Biochemist: Which surface does the binder cover on this STAS/SEC14 domain-containing protein from Stigmatella?

The target sequence is: MIDTHNMSPPSSCVFDDSLWPLLLIRLEGPLSPRQFEEMLETRERYLLRGERHLTLVDRVRGTVPPAPQRKLQDDWMARHAALLRERQLGIAYAFDSRFLRWMLNLGFRLKPPPFPYYTASRLEQAAAWAAHRFQEEGMGEAAGRVRQRFALSPGRSP

The starting minibinder, 88 residues long, is: SEEERRELARKRGILRIAIDDLQGFLEELEASPDPDDEDLARRAREVLRRARRGYREAAGGDPDAIEEILRIFREGGFLFYVIEQALN

In silico complex, binder last:
């Protein structure tokens, strides 16, 4: 019944809160307009819980987002800037594209976000940074769970 | 006018940050053993050469130089939309 031949891998966005207060967002491929809107809606629901948390984004086969998605992202950030500053302990990005990582870093240098950030080529590097951030914030149990899940060395900053 | 001169200087400052970041990216590409990075390095090198010339012309008070630098970045494939937003 399902026809999978001759198709590019579908784009997806999956939220994984199994290590909460770590929020893992797995992105594969460029998102459709509706998928992007749903991603922001879902992220908003997590943010509105009002709990201190850290966001980890794992992005594979990413592309430069189209202008409408960039505007939606900017507006979303502006609407939630105060809550992000207060509740999001940081954001770590694992992008497999050297170009997109560099573009993201440039964007942050031109307009610094209200939270710490980190970019890496591999998920385990970004996860190590996240665990370190949890440790700095006195959340050692969360740091430990992250290190265990990603098989990281204890106590070393990335 | 003085206001126009201040706005040009602000835009030049934003473009200086973008040029400096692209130089850093070029240095990473040149250190990369991946042959796929060579085409990107070649493009970055050419964009930097042209953008730096336009940057010097912007210091001379030519407001069209800003738009030329943006065109150079766009044509080279290094258009950073955050640069455009910061300039507006």
């Amino acid at each position: 019944m399902i026809d999978t031949h001759n198709m590019s891998p579908p784009s997806s966005c999956v939220f994984d809160d199994s290590l909460w207060p770590l929020l893992l967002i797995r992105l594969e491929g460029p998102l459709s307009p509706r998928q992007f809107e749903e991603m922001l809606e879902t992220r908003e629901r997590y943010l509105l819980r009002g709990e201190r948390h850290l966001t980890l984004v794992d992005r594979v086969r990413g592309t430069v987002p189209p202008a409408p998605q960039r505007k939606l992202q900017d507006d979303w950030m502006a609407r939630h800037a105060a809550l992000l500053r207060e509740r999001q302990l940081g954001i770590a990005y694992a992008f497999d594209s050297r170009f997109l990582r560099w573009m993201l870093n440039l964007g942050f240098r031109l307009k610094p976000p209200p939270f710490p950030y980190y970019t890496a080529s591999r998920l385990e590097q970004a996860a190590a940074w996240a665990a370190h951030r949890f440790q700095e914030e006195g959340m050692g149990e969360a740091a430990g769970r992250v290190r265990q899940r990603f098989a990281l060395s204890p106590g070393r900053s990335p | 006018s003085e206001e126009e001169r201040r706005e040009l200087a602000r835009k030049r400052g934003i473009l200086r940050i973008a040029i400096d970041d692209l130089q850093g990216f070029l240095e990473e590409l040149e250190a990369s053993p991946d042959p796929d990075d060579e085409d990107l390095a070649r493009r970055a090198r050419e964009v930097l050469r042209r953008a730096r010339r336009g940057y010097r012309e912007a210091a001379g008070g030519d407001p069209d130089a800003i738009e030329e630098i943006l065109r150079i970045f766009r044509e080279g494939g290094f258009l950073f939309y955050v640069i455009e937003q910061a300039l507006n």

Structural biologist: It covers a mostly helical patch. The target's F99, W102, M103, L106, G107 and L110 form a hydrophobic stretch, bordered by R98, R101 and R109, with V64, R70 and D74 nearby. The binder meets it mainly through helices 1 and 4. All structures and outcomes here are computed rather than measured.

Biochemist: The first step is E28->F, in binder helix 1, where the glutamate only grazes target R98. What happens?

Structural biologist: It ranks worse. No reliable pose emerges, so contacts cannot explain why, though losing a negative charge beside an arginine may matter.

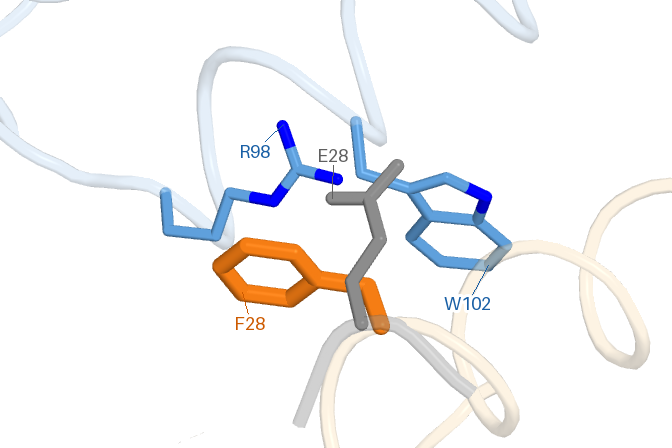
E28->F near target R98 and W102, with the old side chain gray, the new one orange and target residues blue. Dashes in these pictures mark polar contacts in a single prediction; the discussion ignores those that don't recur across predictions.

Biochemist: What about L22->Y + V82->F? L22 in helix 1 rests on target W102, and V82 in helix 4 on target L106 and G107.

Structural biologist: That pair ranks far worse and cannot be placed with confidence. Either ring might crowd a snug site, but their effects are inseparable here.

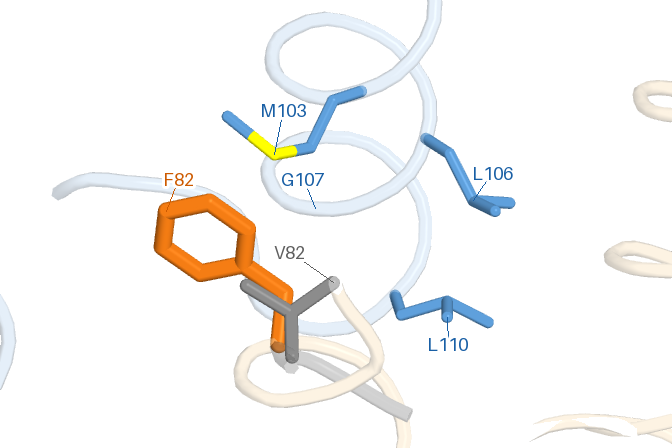
V82->F beside target M103, L106, G107 and L110.

Biochemist: And A18->Q + V82->L? That replaces the same valine, plus a helix 1 alanine that brushes target L106.

Structural biologist: Far worse than the start again, with an uncertain pose. Both side chains grow, so limited room near target L106 is a possible cause.

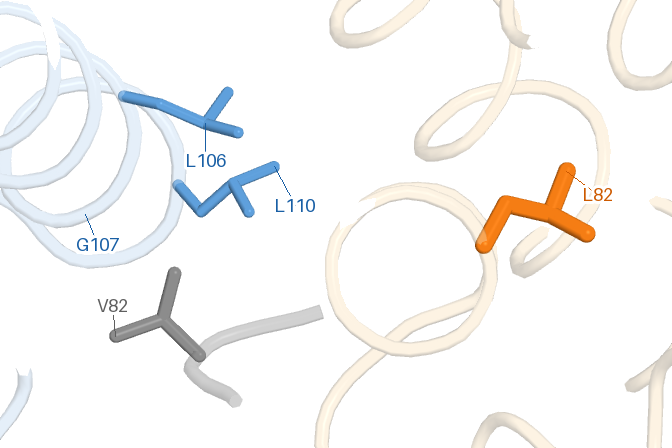
V82->L laid onto the earlier design's pose, with target L106, G107 and L110.

Biochemist: Y81 in helix 4 lies against target V64, R70 and M103. How does Y81->R fare?

Structural biologist: It ranks worse, without a dependable model of the complex. Plausibly, arginine sacrifices aromatic packing and brings positive charge toward target R70.

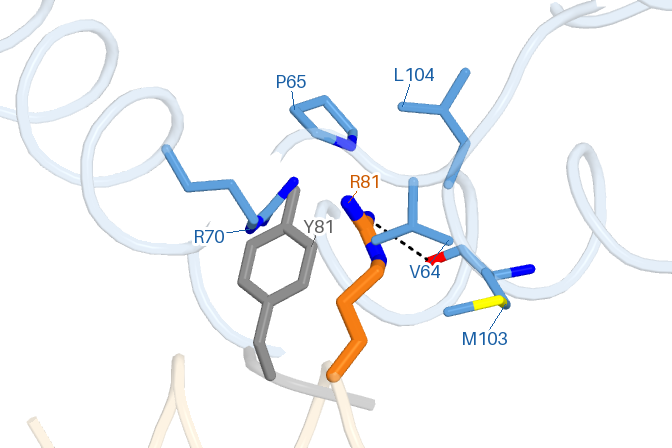
Y81->R among target V64, P65, R70, M103 and L104.

Biochemist: Next is L29->M + F78->M. L29 in helix 1 hardly reaches target R98, while the loop residue F78 sits on target F99.

Structural biologist: The ranking is about level, so the start remains the working design. M29 lies against target R98, and M78 against W102. Flexible methionines may simply exchange one set of nonpolar contacts for a comparable one.

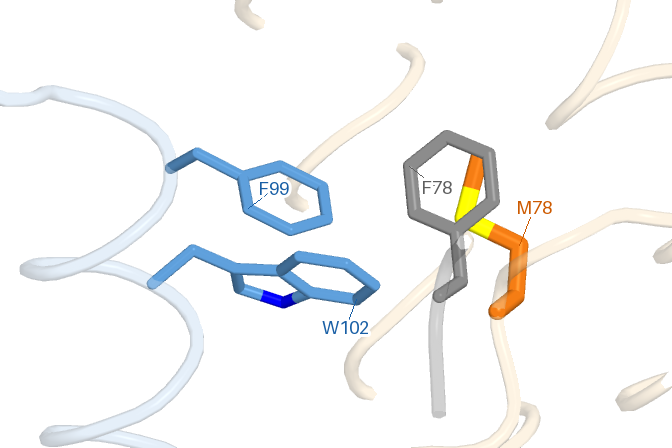
F78->M beside target F99 and W102.

Biochemist: What of L22->N + L29->R, replacing the leucines on target W102 and near target R98?

Structural biologist: This ranks far worse, and no trustworthy pose results. Asparagine may cover the tryptophan poorly, and arginine may repel R98; either could be responsible.

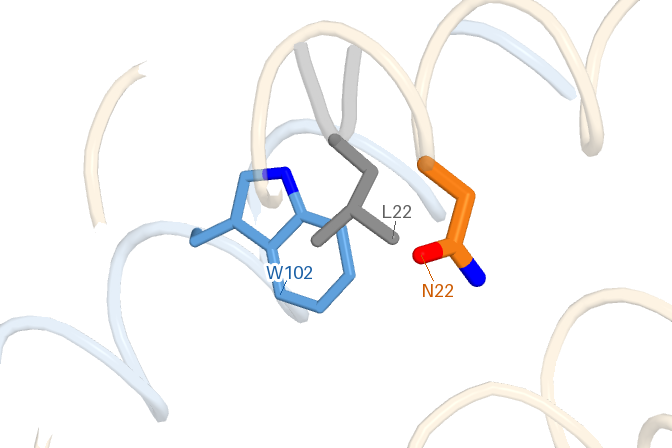
L22->N beside target W102.

Biochemist: Then L29->Y + D37->A? Both sit by target R98, with which the binder's loop residue D37 forms a salt bridge.

Structural biologist: The result is far worse, with the binder's placement unresolved. Alanine cannot keep that bridge, a likely cost, although the tyrosine's bulk could contribute.

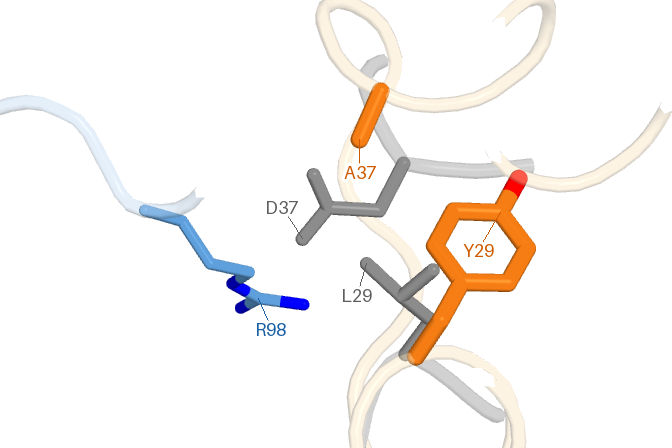
L29->Y + D37->A around target R98.

Biochemist: D37->H + Y81->H alters that bridging aspartate and the tyrosine on target V64, R70 and M103. Where does it land?

Structural biologist: It ranks worse. H37 makes no lasting contact, H81 retains only target R70, and binder V82 trades target L106 for L110. Both the missing charge pair and the smaller ring could hurt.

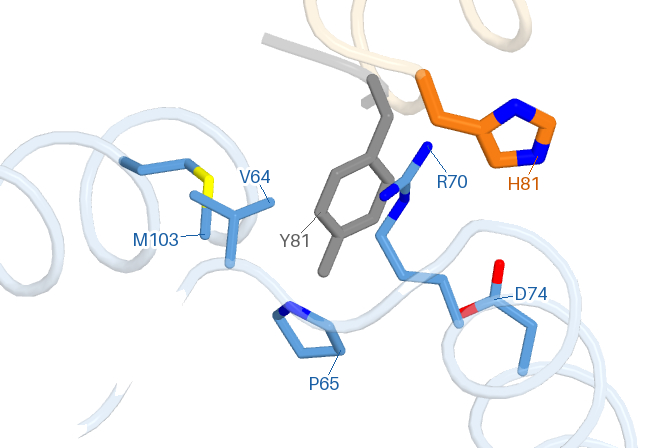
Y81->H among target V64, P65, R70, D74 and M103.

Biochemist: How about A18->S alone, at the alanine skimming target L106?

Structural biologist: It ranks about the same and is not kept. Serine lightly brushes target L106 and L110, and is probably too small to add or disturb much.

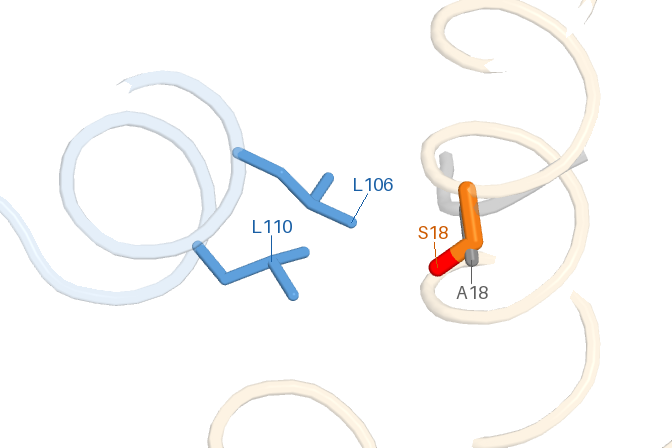
A18->S near target L106 and L110.

Biochemist: D37->E lengthens the acid paired with target R98. Does that matter?

Structural biologist: It ranks better and becomes the working design. E37 keeps the salt bridge, while binder E28 and S32 gain backbone hydrogen bonds with R98. Binder Y81 swaps target M103 for K71, V82 leaves target L106, and Q85 loses its hydrogen bond to target D74. The extra methylene may let R98 settle where more binder groups can reach it.

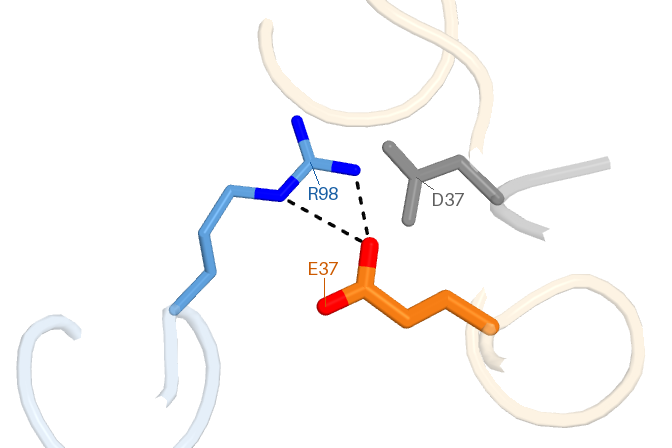
D37->E beside target R98.

Biochemist: On that background, what does A18->W + G77->P do? A18 has marginal contact with target L106, as the loop residue G77 does with F99.

Structural biologist: The design ranks worse. W18 presses on target L106, P77 has no consistent partner, and the pose shifts, with binder F80 losing target F99, W102 and M103. The large indole or a stiffened loop might displace the binder.

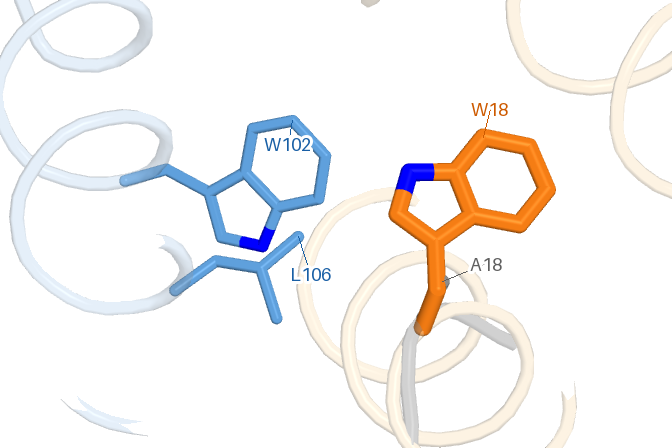
A18->W near target W102 and L106.

Biochemist: And E28->R + E37->D? Both glutamates engage target R98, E28 by a backbone hydrogen bond and E37 by a salt bridge.

Structural biologist: That ranks far worse. D37 still bridges to R98, but R28 has no stable contact, binder S32 loses its bond to R98, and Y81 leaves target K71. Shortening the acid presumably undoes the earlier gain, and positive charge near R98 may add to the damage.

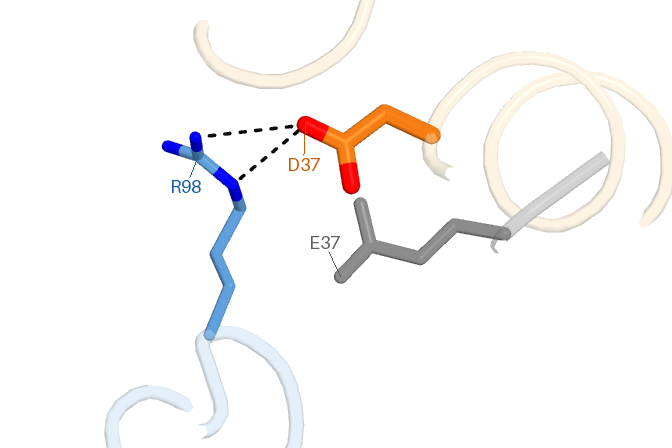
E37->D beside target R98.

Biochemist: Now take D21->S + F78->M. D21 in helix 1 has a backbone hydrogen bond with target W102, touches L106 and R109, and forms a salt bridge with R109. Binder F78 now covers target F99 and W102.

Structural biologist: Together they rank better, and both join E37 in the working design. S21 gives up the L106 and R109 contacts but keeps the backbone bond and adds a hydrogen bond to W102. M78 holds both aromatic partners. The serine hydroxyl may suit the indole's edge, though neither change is tested alone.

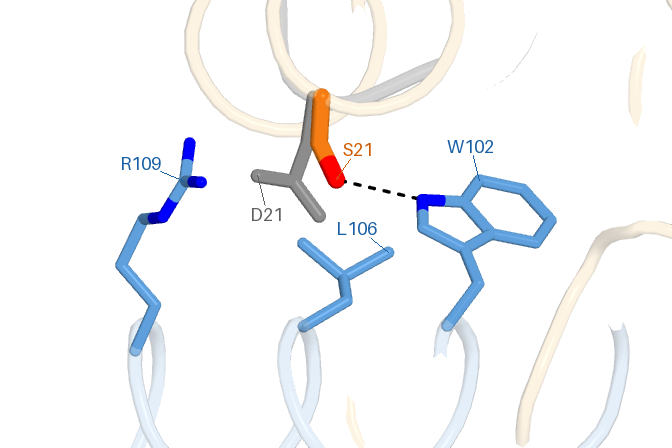
D21->S with target W102, L106 and R109.

Biochemist: F25 in helix 1 nestles against target R98, F99 and W102. What follows from F25->L?

Structural biologist: A far worse ranking. Leucine reaches R98 and W102 but misses F99. Binder S21 gains packing against W102, and Y81 loses target K71. It seems to take a broad ring to span this site.

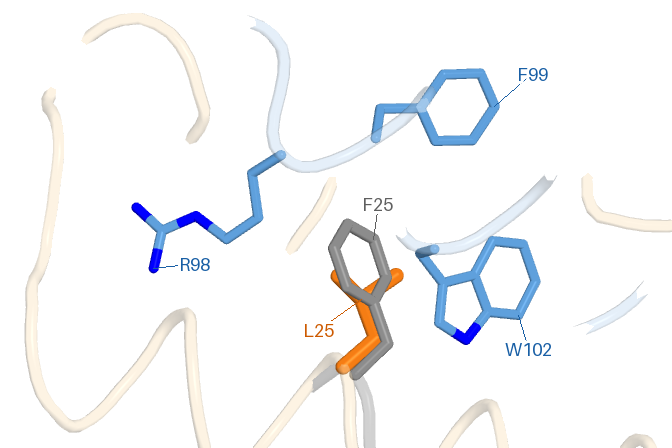
F25->L with target R98, F99 and W102.

Biochemist: And F25->R, at that same site?

Structural biologist: It ranks worse. Arginine lies along target R98 and W102, with its charge close to R98's. Binder E28 loses its backbone bond to R98, and L40 and M78 lose target F99, although Y81 gains target V64 and M103, and V82 gains L106. Repulsion and poorer coverage of F99 probably outweigh those gains.

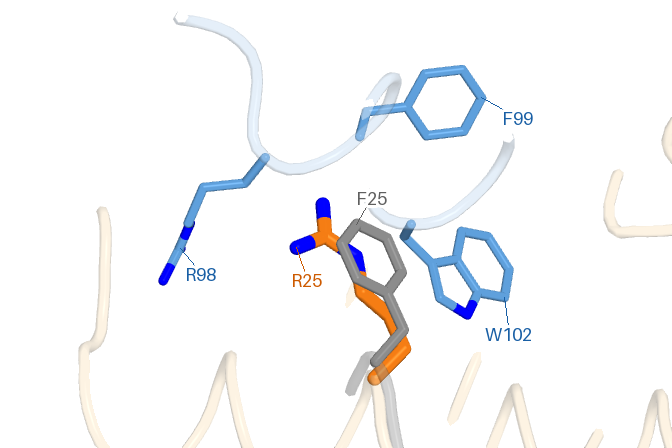
F25->R with target R98, F99 and W102.

Biochemist: What about F25->I + M78->L, which also replaces the methionine on target F99 and W102?

Structural biologist: This pair comes out far worse. I25 retains only W102, and L78 makes no persistent contact. Binder L40 loses target F99, E28 gains a salt bridge with target R98, and Y81 exchanges target K71 for V64 and M103. Every replacement at position 25 loses contact with F99, which suggests a shared cause.

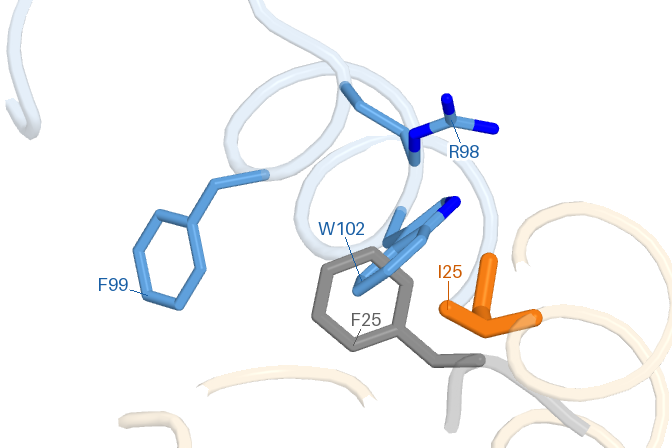
F25->I with target R98, F99 and W102.

Biochemist: How does F80->A + Q85->K fare in helix 4? F80 lies across target F99, W102, M103 and L106, while Q85 currently has no regular partner.

Structural biologist: It ranks better, and both changes stay. A80 makes no sustained contact, but K85 rests against target D74 and forms a salt bridge with it. Binder L79 gains target F99, I14 gains L110, and E28 bridges to R101, while Y81 loses target K71 and V82 loses G107 and L110. New charge pairs may help while L79 partly substitutes for the ring, but neither change can take the credit alone.

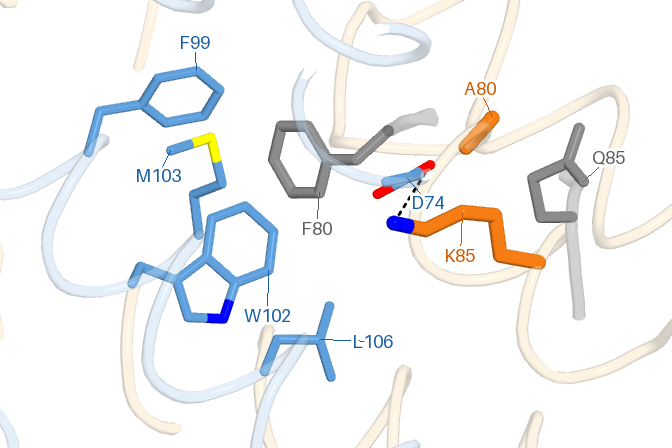
F80->A + Q85->K with target D74, F99, W102, M103 and L106.

Biochemist: Which design is best overall?

Structural biologist: The one carrying D21->S + D37->E + F78->M + F80->A + Q85->K. It ranks far better than the start, and its interface is predicted with confidence.

Its sequence is: SEEERRELARKRGILRIAIDSLQGFLEELEASPDPDEEDLARRAREVLRRARRGYREAAGGDPDAIEEILRIFREGGMLAYVIEKALN

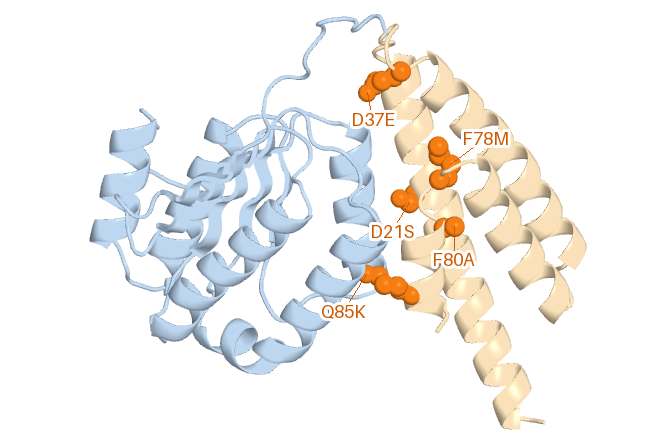
The final complex, with the target pale blue, the binder pale orange and side chains that differ from the start as orange spheres.

Biochemist: So what does this target want from a binder?

Structural biologist: The predictions favor hydrophobic coverage of target F99 and W102, with phenylalanine at binder position 25, supported by L22, L40, M78 and L79. Binder V82 covers target L106, and I14, I17 and A86 meet L110. Around that core, they favor glutamate at 37 for target R98, with binder E28 engaging R98 and R101, and tyrosine at 81 against target V64 and R70. Serine at 21 for W102 and lysine at 85 for D74 also feature, though each arrives with a second change.

They disfavor replacing F25 or Y81 and putting positive charge near the target's arginines. Designs that replace L22 or add substantial bulk at 18 or 82 also rank worse, although that evidence comes only from paired changes.